# A nanobody against YbeY, side chain by side chain

Let's begin with a phenylalanine. It sits in a loop near the N-terminus of our target, the bacterial endoribonuclease YbeY, and offers its aromatic ring to our binder, a 119-residue nanobody. Every structure and binding outcome here is computed, and none is measured.

Here is the target: MIFCEEEMDISFLEKIAQKMSDQNIELVLVDEKIMHEINLNQRGVDKTTDVLSFPLVQNCENLLGSIVINLDEVSKKAMEYKHSNEEEMALLFIHAMLHLQGYDHEVDQGQMRQKEQEWIEYFKLPKSLIIRTQEGD

And the starting binder: QVQLQESGGGLVQAGGSLRLSCAASGYTSSIRIMGWYRQAPGKEREFVAAISRHGGTGSADSVKGRFTISRDNAKNTVYLQMNSLKPEDTAVYYCAARSLLGYLWHDYWGQGTQVTVSS

The predicted pose of the binder on its target:
Amino acid sequence: MIFCEEEMDISFLEKIAQKMSDQNIELVLVDEKIMHEINLNQRGVDKTTDVLSFPLVQNCENLLGSIVINLDEVSKKAMEYKHSNEEEMALLFIHAMLHLQGYDHEVDQGQMRQKEQEWIEYFKLPKSLIIRTQEGD
Amino acid sequence: QVQLQESGGGLVQAGGSLRLSCAASGYTSSIRIMGWYRQAPGKEREFVAAISRHGGTGSADSVKGRFTISRDNAKNTVYLQMNSLKPEDTAVYYCAARSLLGYLWHDYWGQGTQVTVSS
Repeated sequence: MIFCEEEMDISFLEKIAQKMSDQNIELVLVDEKIMHEINLNQRGVDKTTDVLSFPLVQNCENLLGSIVINLDEVSKKAMEYKHSNEEEMALLFIHAMLHLQGYDHEVDQGQMRQKEQEWIEYFKLPKSLIIRTQEGD
Repeated sequence: QVQLQESGGGLVQAGGSLRLSCAASGYTSSIRIMGWYRQAPGKEREFVAAISRHGGTGSADSVKGRFTISRDNAKNTVYLQMNSLKPEDTAVYYCAARSLLGYLWHDYWGQGTQVTVSS
């Protein structure tokens, strides 16, 4: 189940969340300026990013997590890779869900990237999203 | 800062009911989600139920149909109505809140309240 206060159609993200986990998710949709401030305050990084995730308890499945998506980055990447905004949001959401489940592509042996591809294929998302994940490093 | 105070735990026979309360105080306008978690002896802490500040709810499959989460915004209090209790519901129940203030998430936990369900 997704708790989202912003007025946007997130029904596809709710389908993704239901298949990927039993976790309840807070979803926050922001612009690039607000994402920059969040990244600075939460991680001490003085620049924007595309998505952040905040588990309530690390590596404990079925606990509440928060996902923040930068809508400006969604629009930029959707245009760049010729996808819809919904498809780009789905990619970022899947990525963040995997982080909430304990995956970390910076220290693994490719397991997170393999799972991203499996979910992209499961939801019948465009193959260009697979290329996107490989370049987003 | 936010403080959470649980109440309503105790000993109850299987099939019985309890109502837990979690009163929030301090800077409560920043709280976006409140919920209940539980931890049985020798087990990991697990999610029970959560409610958003706008009334959206979610609960674990193991308690659906038996437990109901609700809130009273005027009192900044969240309730967990527990019905048809089973011995496997025996645990320490923790209230938790997630707030957003100054674009920074803060997590708050209560001290926990014991629920014991006898067979």

Numbering runs sequentially along each chain, without any antibody scheme. Our phenylalanine is the target's F3, and the binder's first two variable loops, CDR1 and CDR2, gather around it and the acidic E5. CDR3 reaches across target strands carrying E26, F54 and S66 to a helix carrying I34, I38, N41 and Q42. The binder's framework leans on target loop residues, including L56 and L63.

We compare each trial with the parent sequence, meaning the best design so far.

## Trial 1: G58I

The binder bearing G58I is predicted to stick to the target worse than the parent sequence. This CDR2 glycine only grazes the target's M1, F3 and N24, and the variant cannot be placed reliably. A branched side chain may crowd the site or restrict a backbone that needs glycine's freedom.

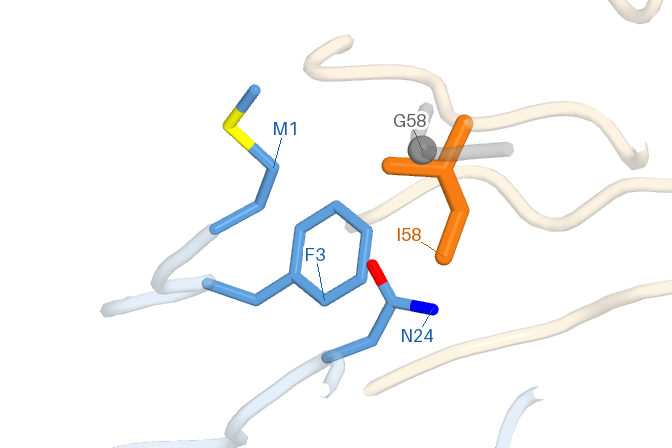
G58I beside target M1, F3 and N24, with the old residue gray, the new one orange and the target's residues blue. Dashes in these pictures mark polar contacts in a single prediction; the text goes by what most predictions agree on, which may be fewer bonds.

## Trial 2: R98Y+D107Q

According to the prediction, R98Y+D107Q makes the binder worse at holding the target. Look at what R98 does from CDR3: it hydrogen-bonds to the target's S66 and to the backbone of F54 and P55, and it rests against L56, as does the binder's D107. The new contacts are uncertain. Tyrosine probably cannot reproduce arginine's fan of hydrogen bonds, though either change could be responsible.

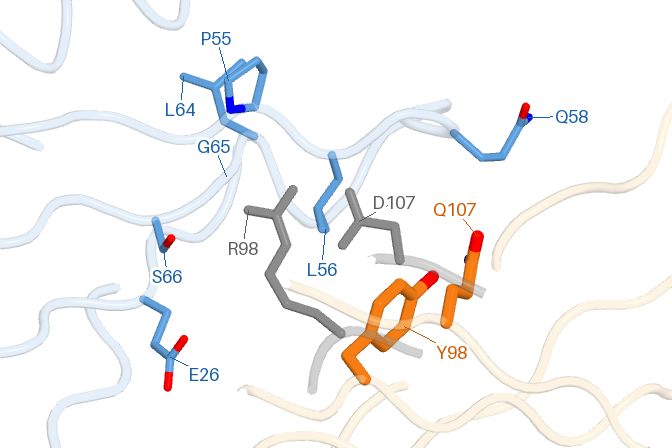
R98Y+D107Q near target E26, P55, L56 and S66.

## Trial 3: G56S+R98Y

The predicted effect of G56S+R98Y on binding is negative. G56, in CDR2, merely brushes the target's M1 and F3, and the variant has no dependable placement. Suspicion falls on R98Y, which this trial shares with the previous one, but we cannot clear the serine.

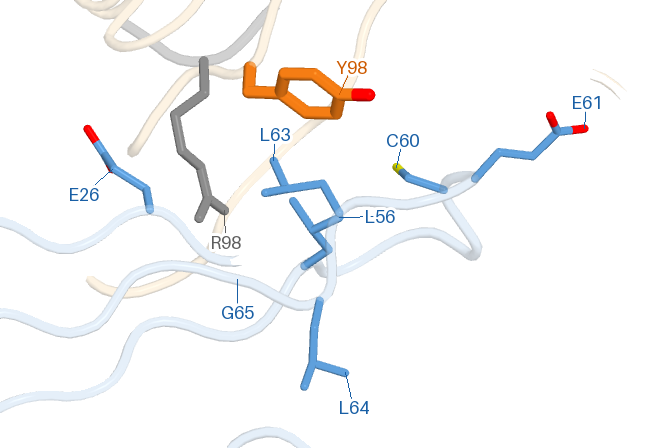
R98Y among target E26, L56, L63 and L64.

## Trial 4: I33G

We change the binder by I33G, and what follows for predicted binding is impairment. This CDR1 isoleucine nestles against the target's F3, E26 and L64. Glycine has no side chain to fill that space, and the model no longer settles on a bound arrangement. Since the change comes alone, we can reasonably infer that isoleucine's nonpolar bulk matters.

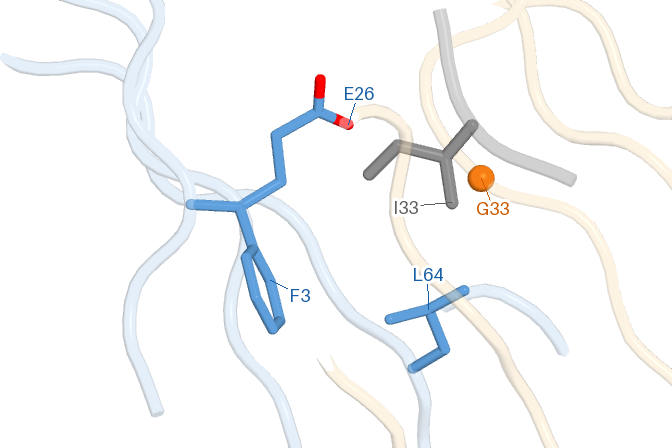
I33G beside target F3, E26 and L64.

## Trial 5: H54G+R98H

The H54G+R98H variant, modelled with the target, is seemingly a weaker binder. In the parent sequence, H54 of CDR2 lies against the target's E5 and hydrogen-bonds to it. Glycine removes that side chain, while histidine at 98 is probably too short to reach all of arginine's partners. The variant's contacts are unresolved, and we cannot separate the two effects.

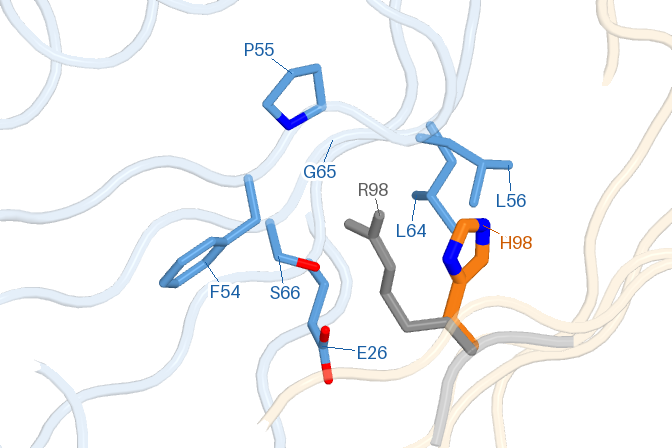
R98H, laid onto the parent sequence's pose, with target F54, P55, L56 and S66.

## Trial 6: R32Y+Y103A

Per the model, binding after R32Y+Y103A moves downward from the parent sequence. R32, in CDR1, forms salt bridges with the target's E5 and E26, while Y103, in CDR3, covers I34 and I38 on the target helix. We have no trustworthy view of the replacements, but removing either the charge or that ring could explain the result.

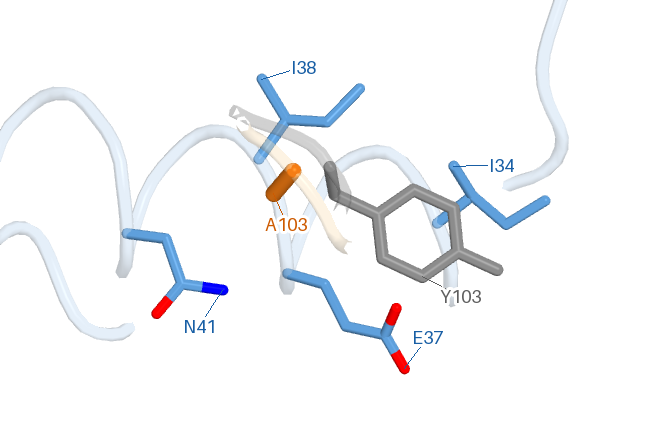
Y103A facing target I34, E37, I38 and N41.

## Trial 7: R98Q+L104N

With R98Q+L104N, the binder is expected to stick less well than the parent sequence. L104, in CDR3, leans on the target's N41 and Q42, and where the new side chains lie is unclear. Glutamine at 98 can donate hydrogen bonds but is shorter than arginine and uncharged, so polarity alone may not suffice. The asparagine may also contribute.

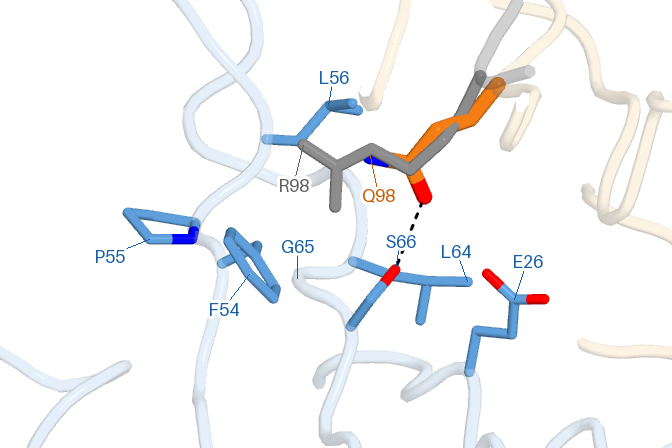
R98Q near target E26, F54, P55 and S66.

## Trial 8: R98Y+D107W

The prediction says R98Y+D107W loosens the binder's hold. Both original residues touch the target's L56, and a tryptophan could in principle suit a leucine. But the variant finds no convincing position, and any such benefit apparently fails to offset replacing the arginine.

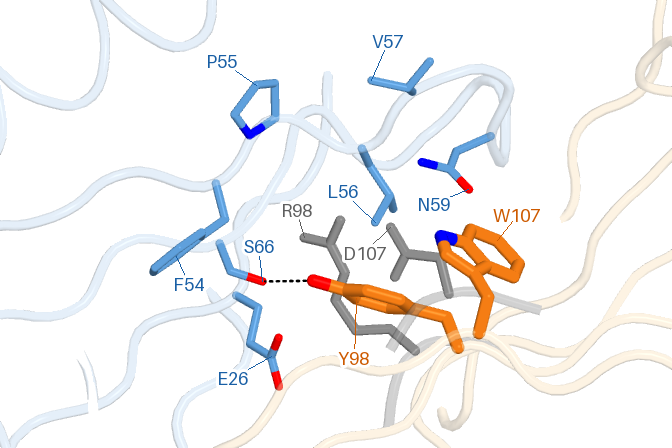
R98Y+D107W around target F54, P55, L56 and V57.

## Trial 9: I33S+W105F

The computed effect of I33S+W105F on binding is negative. W105, in CDR3, lies between the target's strands and helix, against V28, I38, Q42, F54, S66 and V68, and hydrogen-bonds to E26. Phenylalanine is smaller and lacks the ring NH, while serine gives up nonpolar bulk at 33. The new geometry is uncertain, and both changes are plausible causes.

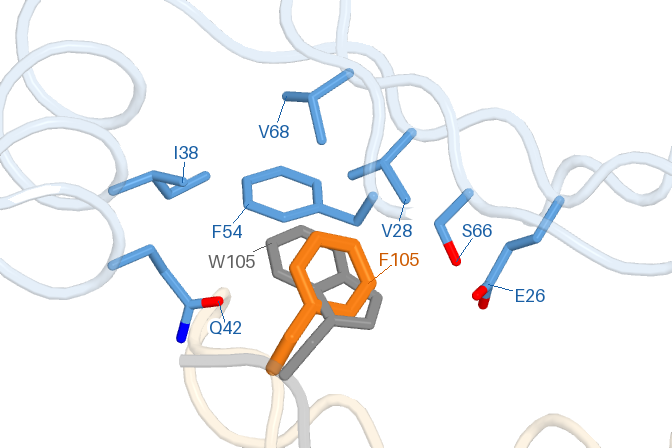
W105F among target E26, V28, I38, F54 and V68.

## Trial 10: Y103G

Now the change is Y103G, and modelled binding is impaired. The ring that covers the target's I34 and I38 is gone, and no reliable arrangement takes its place. Lost packing is the likely reason, although glycine may also make CDR3 floppier.

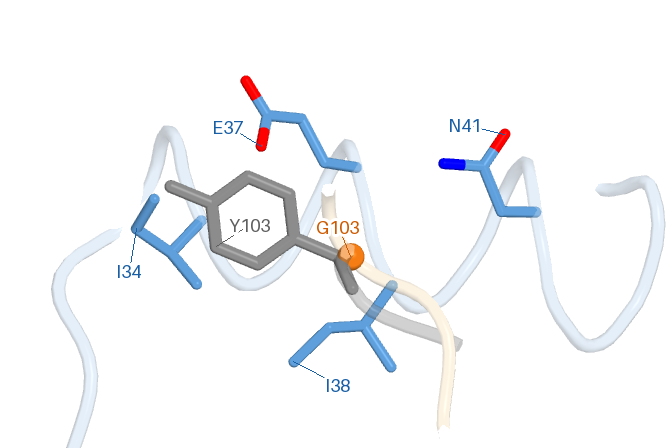
Y103G opposite target I34, E37, I38 and N41.

## Trial 11: Y103R

Modelled in complex, the Y103R variant appears to be a weaker binder. You might imagine arginine pairing with the target's nearby E37, but the model offers no firm placement to support that. A flexible, charged side chain presumably covers the target's two isoleucines less well than a flat ring. The starting design is still our parent sequence.

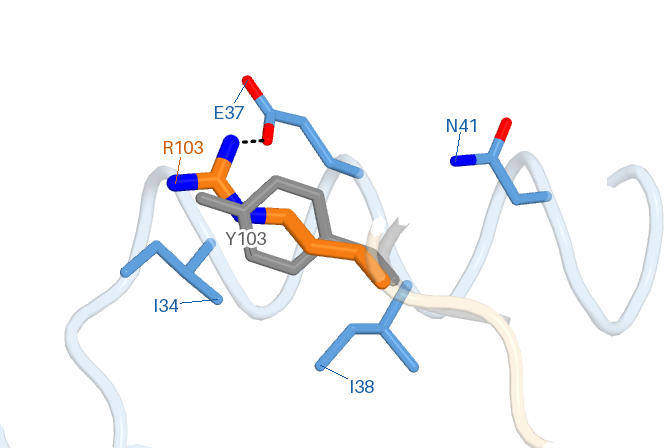
Y103R alongside target I34, E37, I38 and N41.

## Trial 12: H54P+G56Q

Per the model, H54P+G56Q moves binding upward. Proline gives up histidine's hydrogen bond to the target's E5 but stays against that residue. Glutamine lies on the target's F3, which glycine scarcely reaches, and the binder's Y103 gains contact with the target's N41. Better coverage of F3, a stiffer CDR2, or both may be at work. We carry both changes forward.

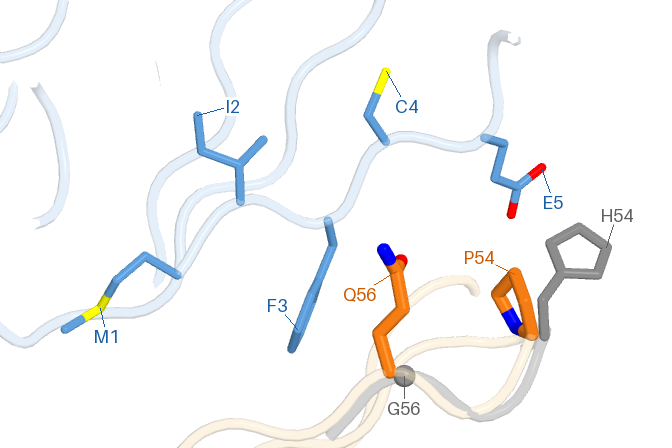
H54P+G56Q along target M1, I2, F3, C4 and E5.

## Trial 13: T57N+G102R

The binder bearing T57N+G102R is predicted to stick better than the parent sequence. In CDR2, T57 skims the target's F3, and asparagine skims both M1 and F3. In CDR3, position 102 hardly meets the target's N41 before or after. These contacts don't explain the gain. Both changes join the parent sequence.

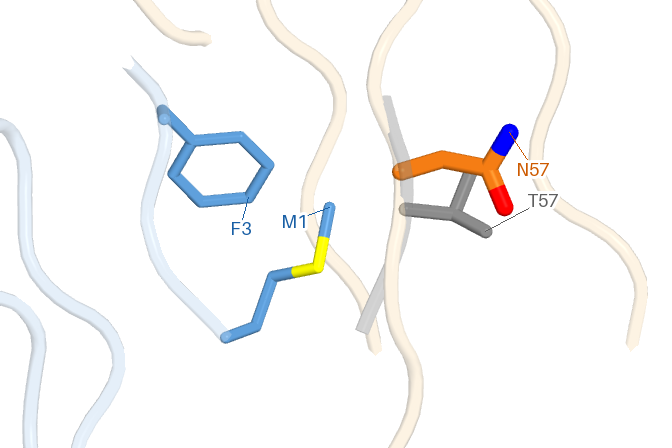
T57N near target M1 and F3.

## Trial 14: A50L+R98F

According to the prediction, A50L+R98F makes the binder far worse at holding the target. A50, in CDR2, already touches the target's F3, so leucine may overfill the space. Phenylalanine's side chain cannot make R98's hydrogen bonds to the target's F54, P55 and S66. Both explanations remain inferences, since the changes come together and their contacts are unresolved.

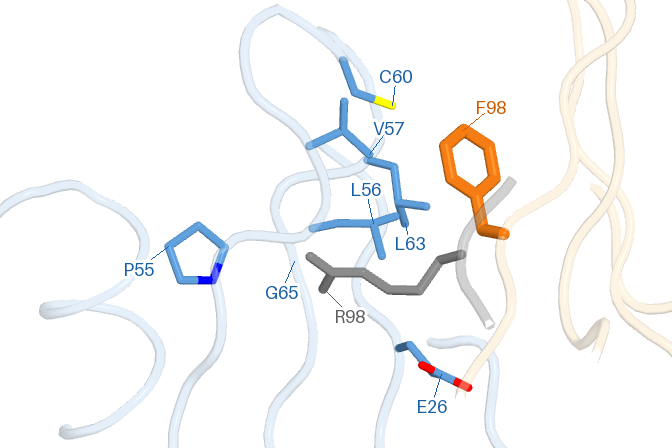
R98F near target E26, P55, L56 and L63.

## Trial 15: R32K+Q56F

The predicted effect of R32K+Q56F is strongly negative. Lysine keeps the charge but may not span the target's E5 and E26 as arginine's broad tip does. In the current parent sequence, Q56 both rests on the target's F3 and hydrogen-bonds to the C4 backbone, a bond that phenylalanine's ring cannot supply. The variant has no secure placement, and either change could be at fault.

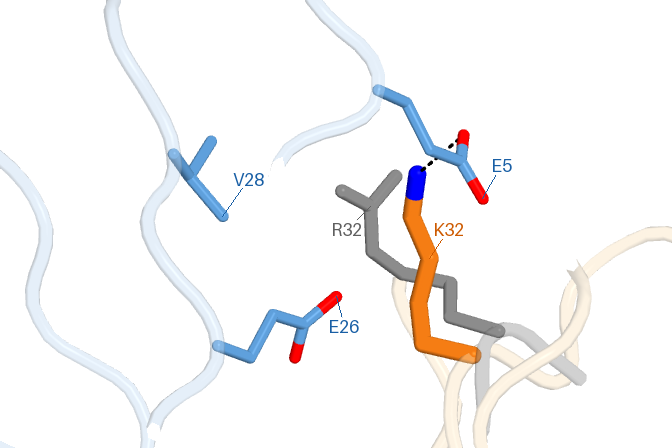
R32K beside target E5, E26 and V28.

## Trial 16: R98F+Y103I

We change the binder by R98F+Y103I, and a large impairment in predicted binding follows. Y103 by now spreads over the target's I34, E37, I38 and N41. Isoleucine is nonpolar but probably too short to cover that stretch, and position 98 again loses its hydrogen-bonding tip. We can neither locate the new side chains confidently nor divide the blame.

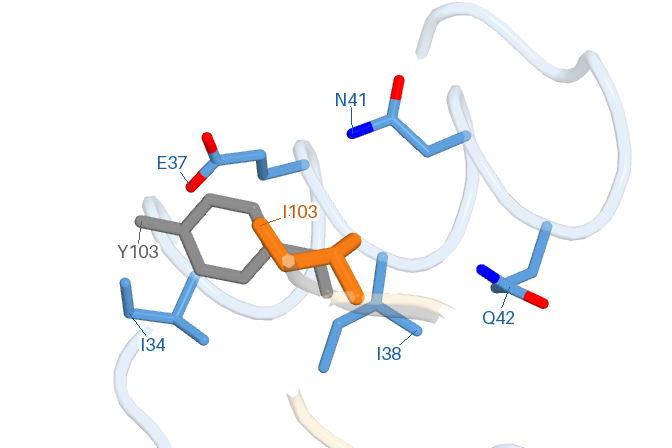
Y103I facing target I34, E37, I38, N41 and Q42.

## Trial 17: L104K

The L104K variant, modelled with the target, is seemingly a stronger binder. In the current parent sequence, leucine rests only on the target's Q42, whereas lysine lies along both N41 and Q42. Its long chain and charged tip may better suit this polar patch of helix, though no salt bridge appears. We keep L104K.

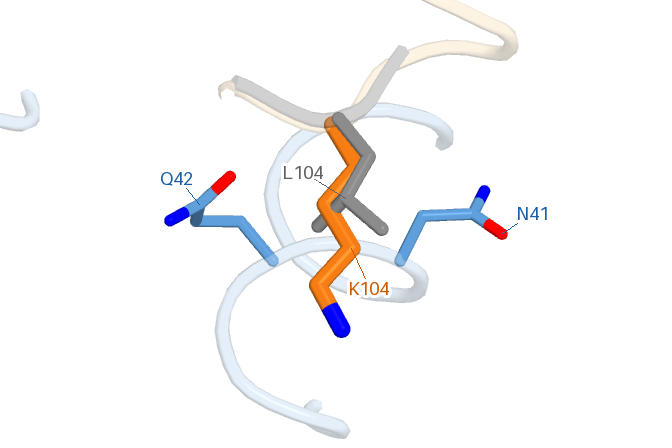
L104K beside target N41 and Q42.

## Trial 18: I51T

Per the model, binding after I51T moves upward. This CDR2 isoleucine only just reaches the target's F3, and threonine makes no steady contact with the target. Elsewhere, the binder's D61 no longer sits close to the target's like-charged D22. Relief of that repulsion may help, but the local contacts don't explain the result. We keep I51T.

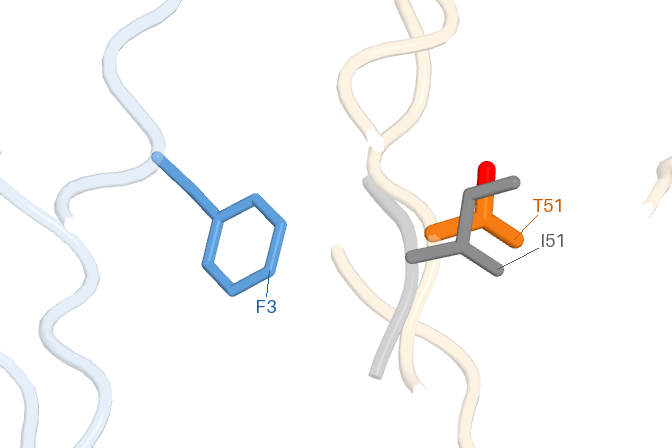
I51T near target F3.

## The design with I51T+H54P+G56Q+T57N+G102R+L104K

The highest-ranked variant carries these six changes. It is predicted to bind far better than the start, and its interface is modelled with confidence.

Here is its sequence: QVQLQESGGGLVQAGGSLRLSCAASGYTSSIRIMGWYRQAPGKEREFVAATSRPGQNGSADSVKGRFTISRDNAKNTVYLQMNSLKPEDTAVYYCAARSLLRYKWHDYWGQGTQVTVSS

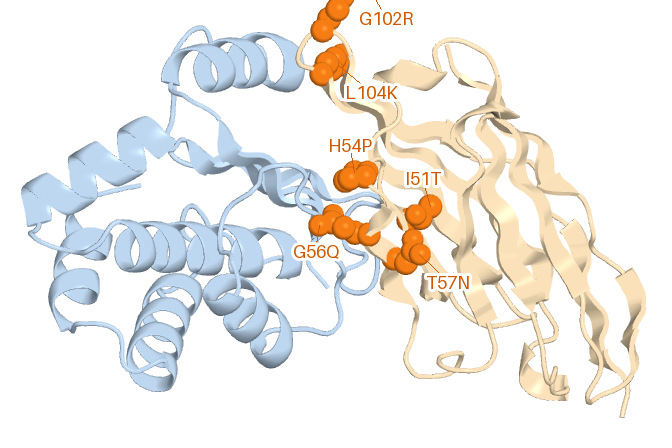
The whole complex, with the target pale blue, the binder pale orange and the side chains that differ from the start as orange spheres.

## What this target wants from a binder

Let's return to the target's F3. The predictions favor surrounding it with the binder's nonpolar I33, small A50 and S52, and Q56, which also hydrogen-bonds to the neighboring target backbone. For the target's acidic E5 and E26, the favored design offers arginines: R32 bridges both, and R53 pairs with E5, next to P54.

Across the target's strands, the predictions favor keeping the binder's R98 for hydrogen bonds and W105 for broad packing and its bond to E26, although neither is ever changed alone. On the helix, they favor tyrosine at 103 over the target's isoleucines and lysine at 104 along its amides. The binder's Y37, D107 and W109 cover the target's L56. Binder residues T51 and, as a pair, N57 and R102 are favored too, despite little direct contact.

What should we avoid? The clearest predicted penalties, from single changes, come from stripping the side chain at 33, replacing the ring at 103 with glycine or arginine, and putting isoleucine at 58. Every variant that replaces R32 or R98 also ranks lower. Overall, the predictions favor preserving the central arginines and aromatic rings while adjusting the rim of the interface, mostly with polar side chains.